# Side-chain swaps in a minibinder against a cupin domain-containing protein

The target was a cupin domain-containing protein from Microbacteriaceae.

Target sequence: MASSRTLVDDERFRIVEWTIEPGDAIEMHTHALDYAVLPQEGAVMWAVLPDGSELEVPLVPGEAYTRAAGAAHRMENRGAERIVFTEVESKR

Starting binder sequence: SRAAEFKALPIAIQYVLDDDGNVLAAYDAEGRPVRVSDFTPPQAEMAEAVRRFQARLKRERERARRRR

Predicted starting complex, target first:
């Protein structure tokens, strides 16, 4: 099971560091807020969508991505390396 | 059905950013690429937060590399 650590939770942002060990996952969830992902460790994770389809999500340190609210997915670490990324959620 | 046709406006919901917060690519809800020059970046506050954490992470990568 993936673990997390809250770094910031103020009136504008919630910022969380996620760690997913090999074979673990962040369980199915829906993002209620716009968010960004800032990769730190690992090379790829897999998004499993509610309809069962799967998407490969590259993790490139130095290349963040933002995404609008509404995404629902389970995020899996199928590799042999630990995955670490920072997630920034906008409360506005 | 014609419902799918009305979702076709190329509105970006995902932006890929470099270490400095510059937009490298943008994608619509269907995962289709849209031209970067046609889109504004994420809200200024979100972009600022990303730039701050990117800068911190970049320094940590550089220190790790120097430690071998």
């Amino acid at each position: 099971m993936a673990s997390s650590r809250t770094l910031v939770d103020d009136e504008r942002f919630r910022i969380v560091e996620w760690t997913i060990e090999p074979g673990d996952a962040i369980e199915m969830h829906t993002h209620a807020l716009d968010y960004a992902v800032l990769p730190q460790e690992g090379a790829v994770m897999w998004a499993v969508l509610p309809d069962g389809s799967e998407l490969e999500v590259p993790l490139v340190p130095g290349e963040a991505y933002t995404r609008a609210a509404g995404a629902a997915h389970r995020m899996e670490n199928r590799g042999a390396e630990r995955i670490v990324f920072t997630e920034v959620e906008s409360k506005r | 059905s014609r419902a799918a046709e009305f979702k076709a406006l190329p509105i970006a919901i995902q932006y890929v950013l470099d270490d400095d917060g510059n937009v490298l690519a943008a994608y619509d809800a269907e995962g289709r690429p849209v031209r970067v020059s046609d889109f504004t970046p994420p809200q200024a506050e979100m972009a600022e937060a990303v730039r701050r954490f990117q800068a911190r992470l970049k320094r940590e990568r550089e220190r790790a590399r120097r430690r071998r």

All structures and binding changes were computed, not measured, and reflect how a structure prediction model rated each variant's interface.

## Step 1. Leu57 to Gly

Swapping Leu57 to Gly, in the binder's second helix, was predicted to destabilize the complex relative to the starting design. The leucine had rested against target Leu38 and Gln40, whereas the variant could not be placed reliably. Glycine removes that packing surface and tends to loosen helices, and either effect may have contributed.

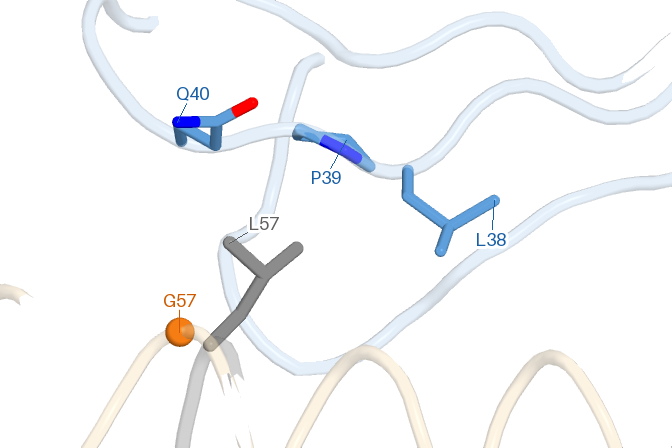
Binder Leu57 (gray) to Gly (orange), overlaid on the earlier pose, with target Leu38, Pro39 and Gln40 (blue). Throughout, dashed lines are the polar contacts of just the one model drawn; the text follows the consensus of the predictions, so the two can differ.

## Step 2. Arg61 to Ile

With binder Arg61 changed to Ile, one helical turn further along, the modelled interface deteriorated. Arginine had lain against target Pro61, and no dependable binding mode emerged without it. The shorter, branched isoleucine perhaps could not reproduce that contact.

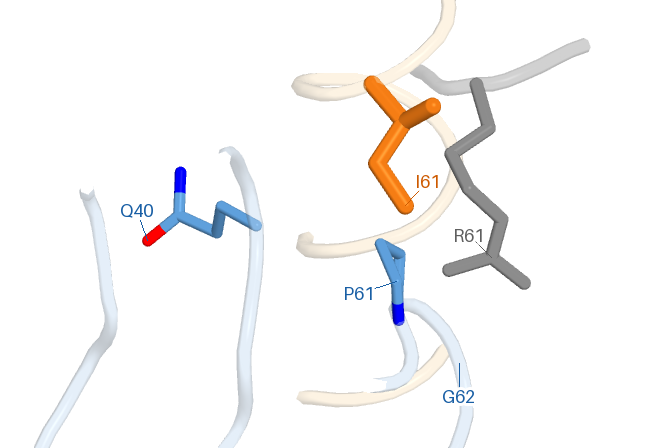
Binder Arg61 to Ile, with target Gln40, Pro61 and Gly62.

## Step 3. Val50 to Phe

The swap of Val50 to Phe, also in the binder's second helix, was predicted to destabilize the complex, leaving the starting design as the current lead. Valine had only grazed target Ala36, Leu38 and Ala64. The variant's position on the target was uncertain, possibly because this space could not accommodate an aromatic ring.

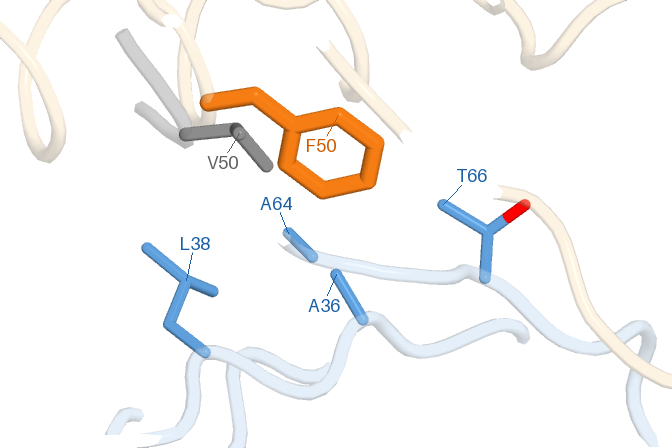
Binder Val50 to Phe, with target Ala36, Leu38, Ala64 and Thr66.

## Step 4. Pro10 to Gly

Changing Pro10 to Gly, in the loop before the binder's first strand, improved the modelled interface, and the variant became the current lead. Proline had made no consistent contact, and glycine merely brushed target Thr66, Arg67 and Ala68, but the binder shifted on the target.

Binder Leu9 now packed against target Leu55 and Val57 and formed a backbone hydrogen bond to Arg67. In exchange, binder Ile13 lost its backbone pairing and packing with target Ala68, and binder Gln14 lost its hydrogen bond to target Arg67. Relieving proline's backbone constraint probably allowed this rearrangement.

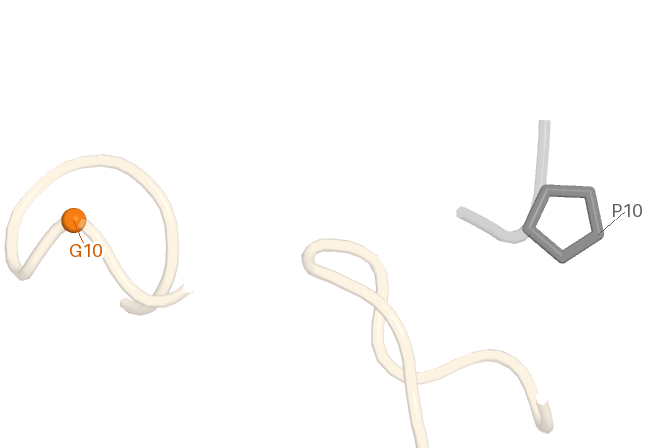
Binder Pro10 to Gly, with the old binder overlaid on the new pose.

## Step 5. Leu9 to Val

When Leu9, in the binder's first helix, was swapped to Val, the modelled interface deteriorated. Valine kept none of leucine's contacts with target Leu55, Val57 and Arg67, and the binder shifted again. Its Ile13 and Gln14 recovered their original contacts, while its Ile11 left target Tyr65 and its Ala12 and Ile13 lost backbone pairing with target Thr66. Leucine's extra reach appeared to hold the newer arrangement in place.

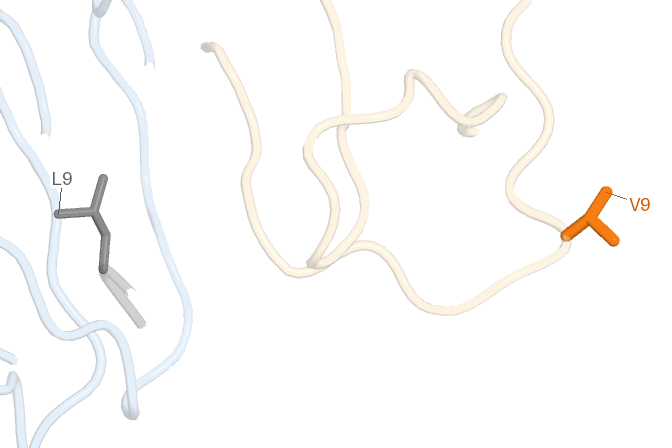
Binder Leu9 to Val, with the old binder overlaid on the new pose.

## Step 6. Ala12 to Thr

Ala12 to Thr, in the binder's first strand, was predicted to stabilize the complex and joined Gly10 in the current lead. Threonine retained alanine's backbone pairing with target Thr66 and added hydrogen bonds to that residue's backbone and side chain. Packing also appeared between binder Glu5 and target Leu55, and between binder Met46 and target Val88. The hydroxyl likely reinforced the strand pairing, and threonine's branched side chain generally suits strands.

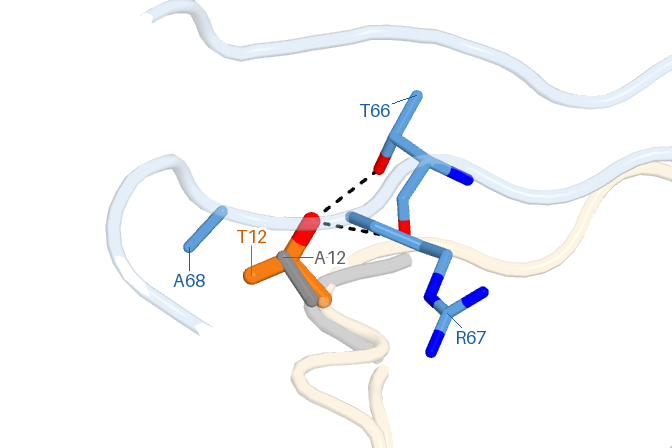
Binder Ala12 to Thr, with target Thr66, Arg67 and Ala68.

## Step 7. Arg56 to Asp

Swapping Arg56 to Asp in the binder's second helix left the modelled interface essentially unchanged, and the swap was not kept. Arginine had only skimmed target Leu7 and Val8, and aspartate made no lasting contact. There was apparently little to lose here in this design.

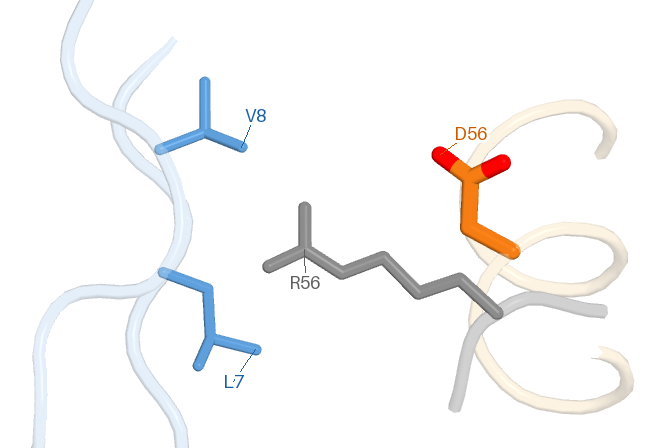
Binder Arg56 to Asp, with target Leu7 and Val8.

## Step 8. Leu9 to Gly

The modelled interface deteriorated sharply on changing binder Leu9 to Gly. The side chain that had packed against target Leu55 and Val57 was gone, and the variant had no reliable placement. The loss exceeded that seen with valine, consistent with leucine acting as a hydrophobic anchor.

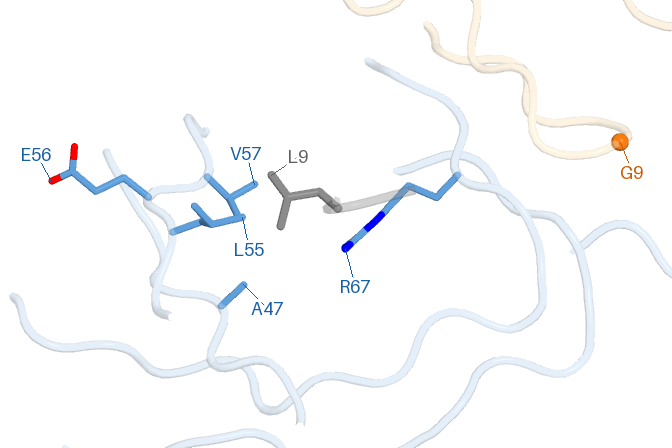
Binder Leu9 to Gly, overlaid on the earlier pose, with target Ala47, Leu55, Glu56, Val57 and Arg67.

## Step 9. Glu60 to Tyr

Glu60 to Tyr, in the binder's second helix, was predicted to destabilize the complex severely. Glutamate had formed a salt bridge with target Arg5, despite lying near the similarly charged target Glu17. With tyrosine, the binding mode became uncertain. Losing the salt bridge, adding a bulky ring, or both, presumably outweighed any relief of repulsion.

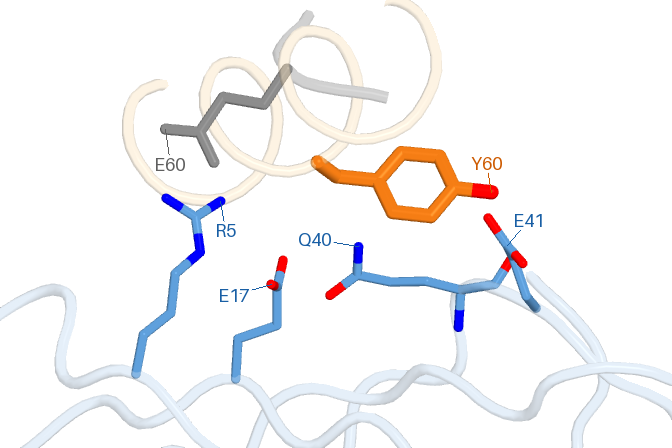
Binder Glu60 to Tyr, overlaid on the earlier pose, with target Arg5, Glu17, Gln40 and Glu41.

## Step 10. Glu45 to Arg

Changing Glu45 to Arg in the binder's second helix made little difference to predicted stability, so the current lead stood. Salt bridges with target Arg12 and Arg92 gave way to a positive charge close to Arg12. The contacts did not explain why this reversal was tolerated.

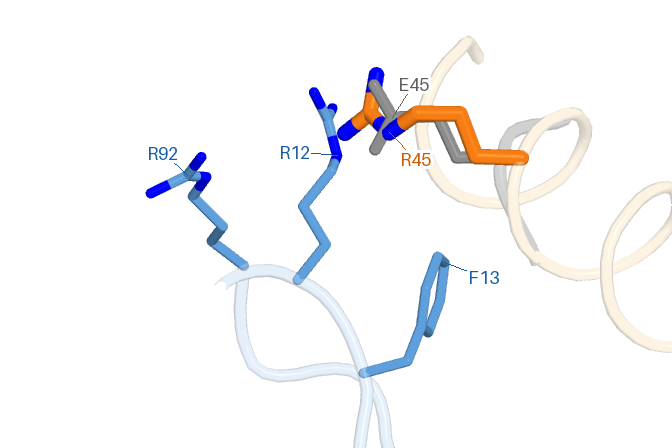
Binder Glu45 to Arg, with target Arg12, Phe13 and Arg92.

## Step 11. Glu5 to Asp

The modelled interface held steady when Glu5, in the binder's first helix, was shortened to Asp, and glutamate was retained. Both side chains lay against target Leu55, so the swap preserved the contact as well as the charge.

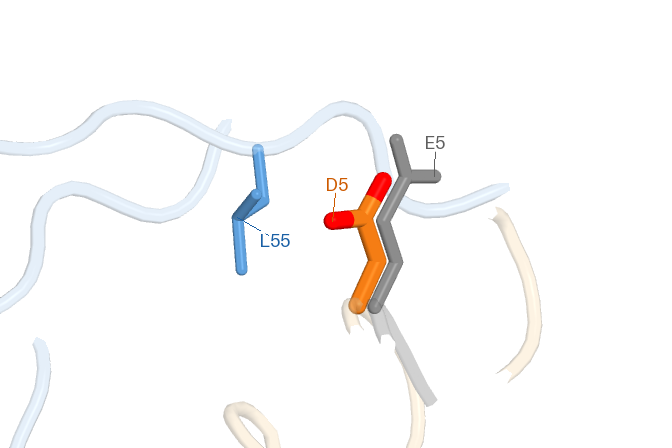
Binder Glu5 to Asp, with target Leu55.

## Step 12. Arg2 to Trp

Near the start of the same helix, Arg2 to Trp was predicted to destabilize the complex. Tryptophan sat against target Pro58 as arginine had, but binder Glu5 lost its contact with target Leu55. The rigid ring may have nudged the helix, although this small contact change was an incomplete explanation.

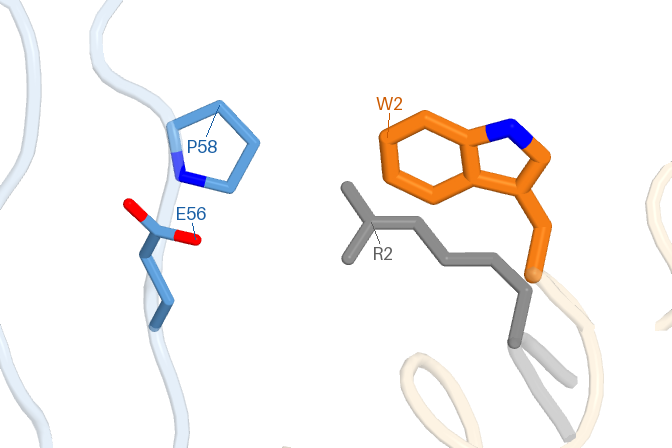
Binder Arg2 to Trp, with target Glu56 and Pro58.

## Step 13. Ile13 to Arg

Ile13 to Arg, in the binder's first strand, was predicted to be roughly neutral and was not carried forward. Both residues bonded to target Thr66 through their backbone, which probably made side-chain identity less important. Binder Thr12 gained packing against target Arg67, while binder Glu5 parted from target Leu55 and binder Gly10 lost backbone pairing with target Ala68.

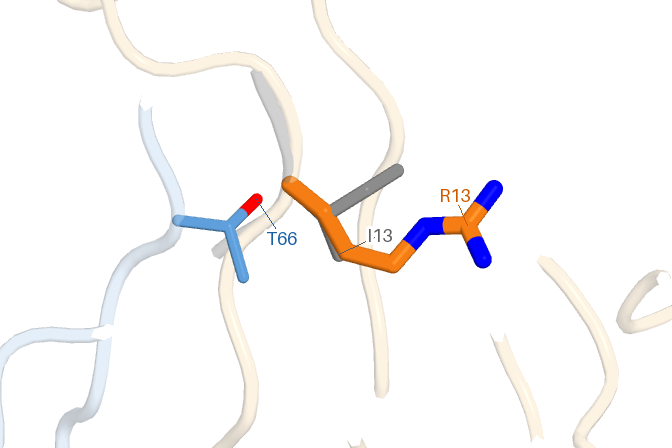
Binder Ile13 to Arg, with target Thr66.

## Step 14. Leu9 to Tyr

Swapping binder Leu9 to Tyr was predicted to destabilize the complex greatly. Whereas leucine had engaged target Leu55, Val57 and Arg67, tyrosine yielded no trustworthy arrangement. Together with the valine and glycine variants, this suggested a site that needed leucine's reach but could not accept a larger, more polar ring.

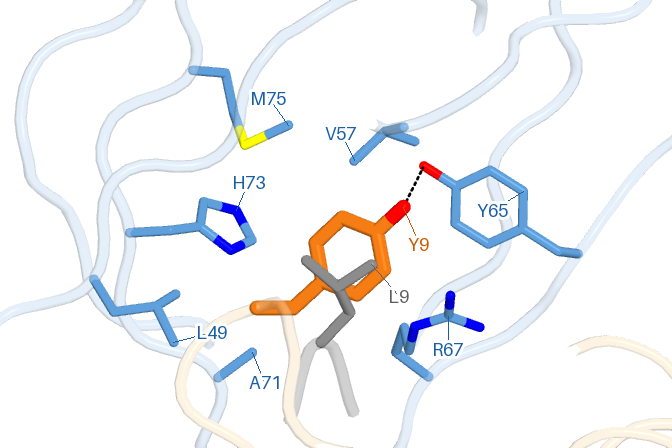
Binder Leu9 to Tyr, with target Leu49, Val57, Tyr65, Arg67, Ala71, His73 and Met75.

## Step 15. Phe53 to Thr

With Phe53 swapped to Thr in the binder's second helix, the modelled interface improved substantially, and this variant became the current lead. Phenylalanine had leaned on target Ile15, whereas threonine fitted against target Leu38 and Val88. Binder Arg56 now packed against target Leu7 and hydrogen-bonded to its backbone, although it also approached the positive target Arg5.

Binder Glu5 and Leu9 lost their packing with target Leu55, and binder Gly10 its backbone pairing with target Ala68. The smaller side chain may have let the helix settle better onto the target's strands, outweighing those losses.

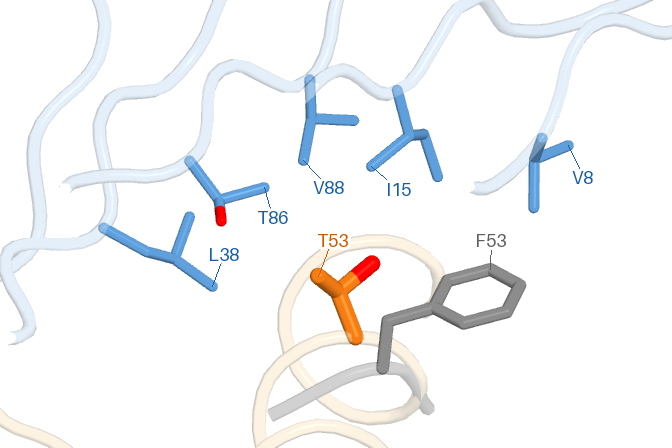
Binder Phe53 to Thr, with target Val8, Ile15, Leu38, Thr86 and Val88.

## Step 16. Ala49 to Leu

Enlarging Ala49 to Leu in the same helix caused the modelled interface to deteriorate, and alanine was kept. Alanine had touched target Phe13, and leucine additionally reached target Val88 and Ser90. The contacts of binder Glu5, Leu9 and Gly10 lost in step 15 returned. However, binder Glu45 lost its salt bridge with target Arg92, binder Met46 its packing with target Val88, and binder Arg56 its hydrogen bond to target Leu7. The added bulk plausibly disturbed the seating of the helix.

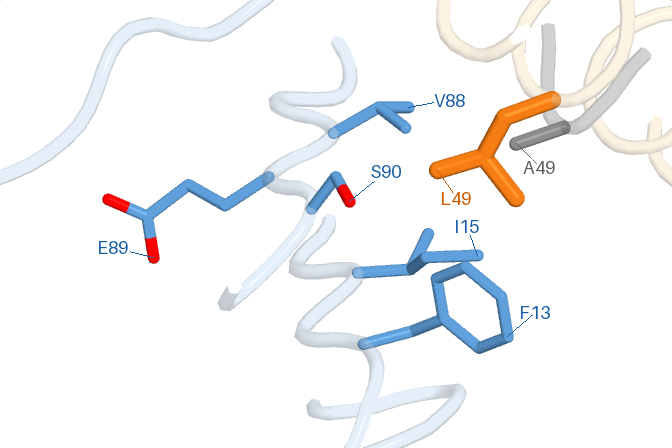
Binder Ala49 to Leu, with target Phe13, Ile15, Val88, Glu89 and Ser90.

## Final design

The best design of the series combined Pro10 to Gly, Ala12 to Thr and Phe53 to Thr. Its interface was modelled with confidence and was greatly improved over that of the starting design.

Final binder sequence: SRAAEFKALGITIQYVLDDDGNVLAAYDAEGRPVRVSDFTPPQAEMAEAVRRTQARLKRERERARRRR

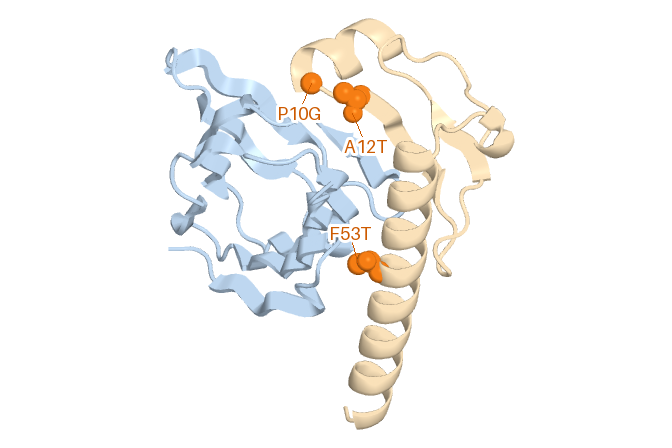
The final complex, with the target pale blue, the binder pale orange and the side chains that differ from the start as orange spheres.

## What the predictions favored

The predictions favored a binder strand paired with the target's backbone, through binder Thr12, Ile13, Tyr15 and Leu17 along target Thr66, Ala64 and Gly62. A hydroxyl-bearing threonine suited binder position 12, and flexible glycine was preferred to proline at 10. Position 9 called for leucine against target Val57, with smaller and aromatic replacements both disfavored.

The binder's second helix covered a largely hydrophobic target surface that included Phe13, Tyr35, Leu38 and Val88. Alongside binder Met46, the predictions favored compact residues, namely Ala49, Val50 and Thr53, and the bulkier alternative fared worse at each. Further along, they favored binder Leu57 against target Gln40, acidic binder Glu60 opposite target Arg5, and arginine over isoleucine at binder position 61.

Swaps at binder positions 5, 13, 45 and 56 were tolerated, although 56 was tested only before it engaged target Leu7 closely. The predictions argued against tryptophan at position 2, crowding the helix face, or giving up the leucines at 9 and 57 or the glutamate at 60.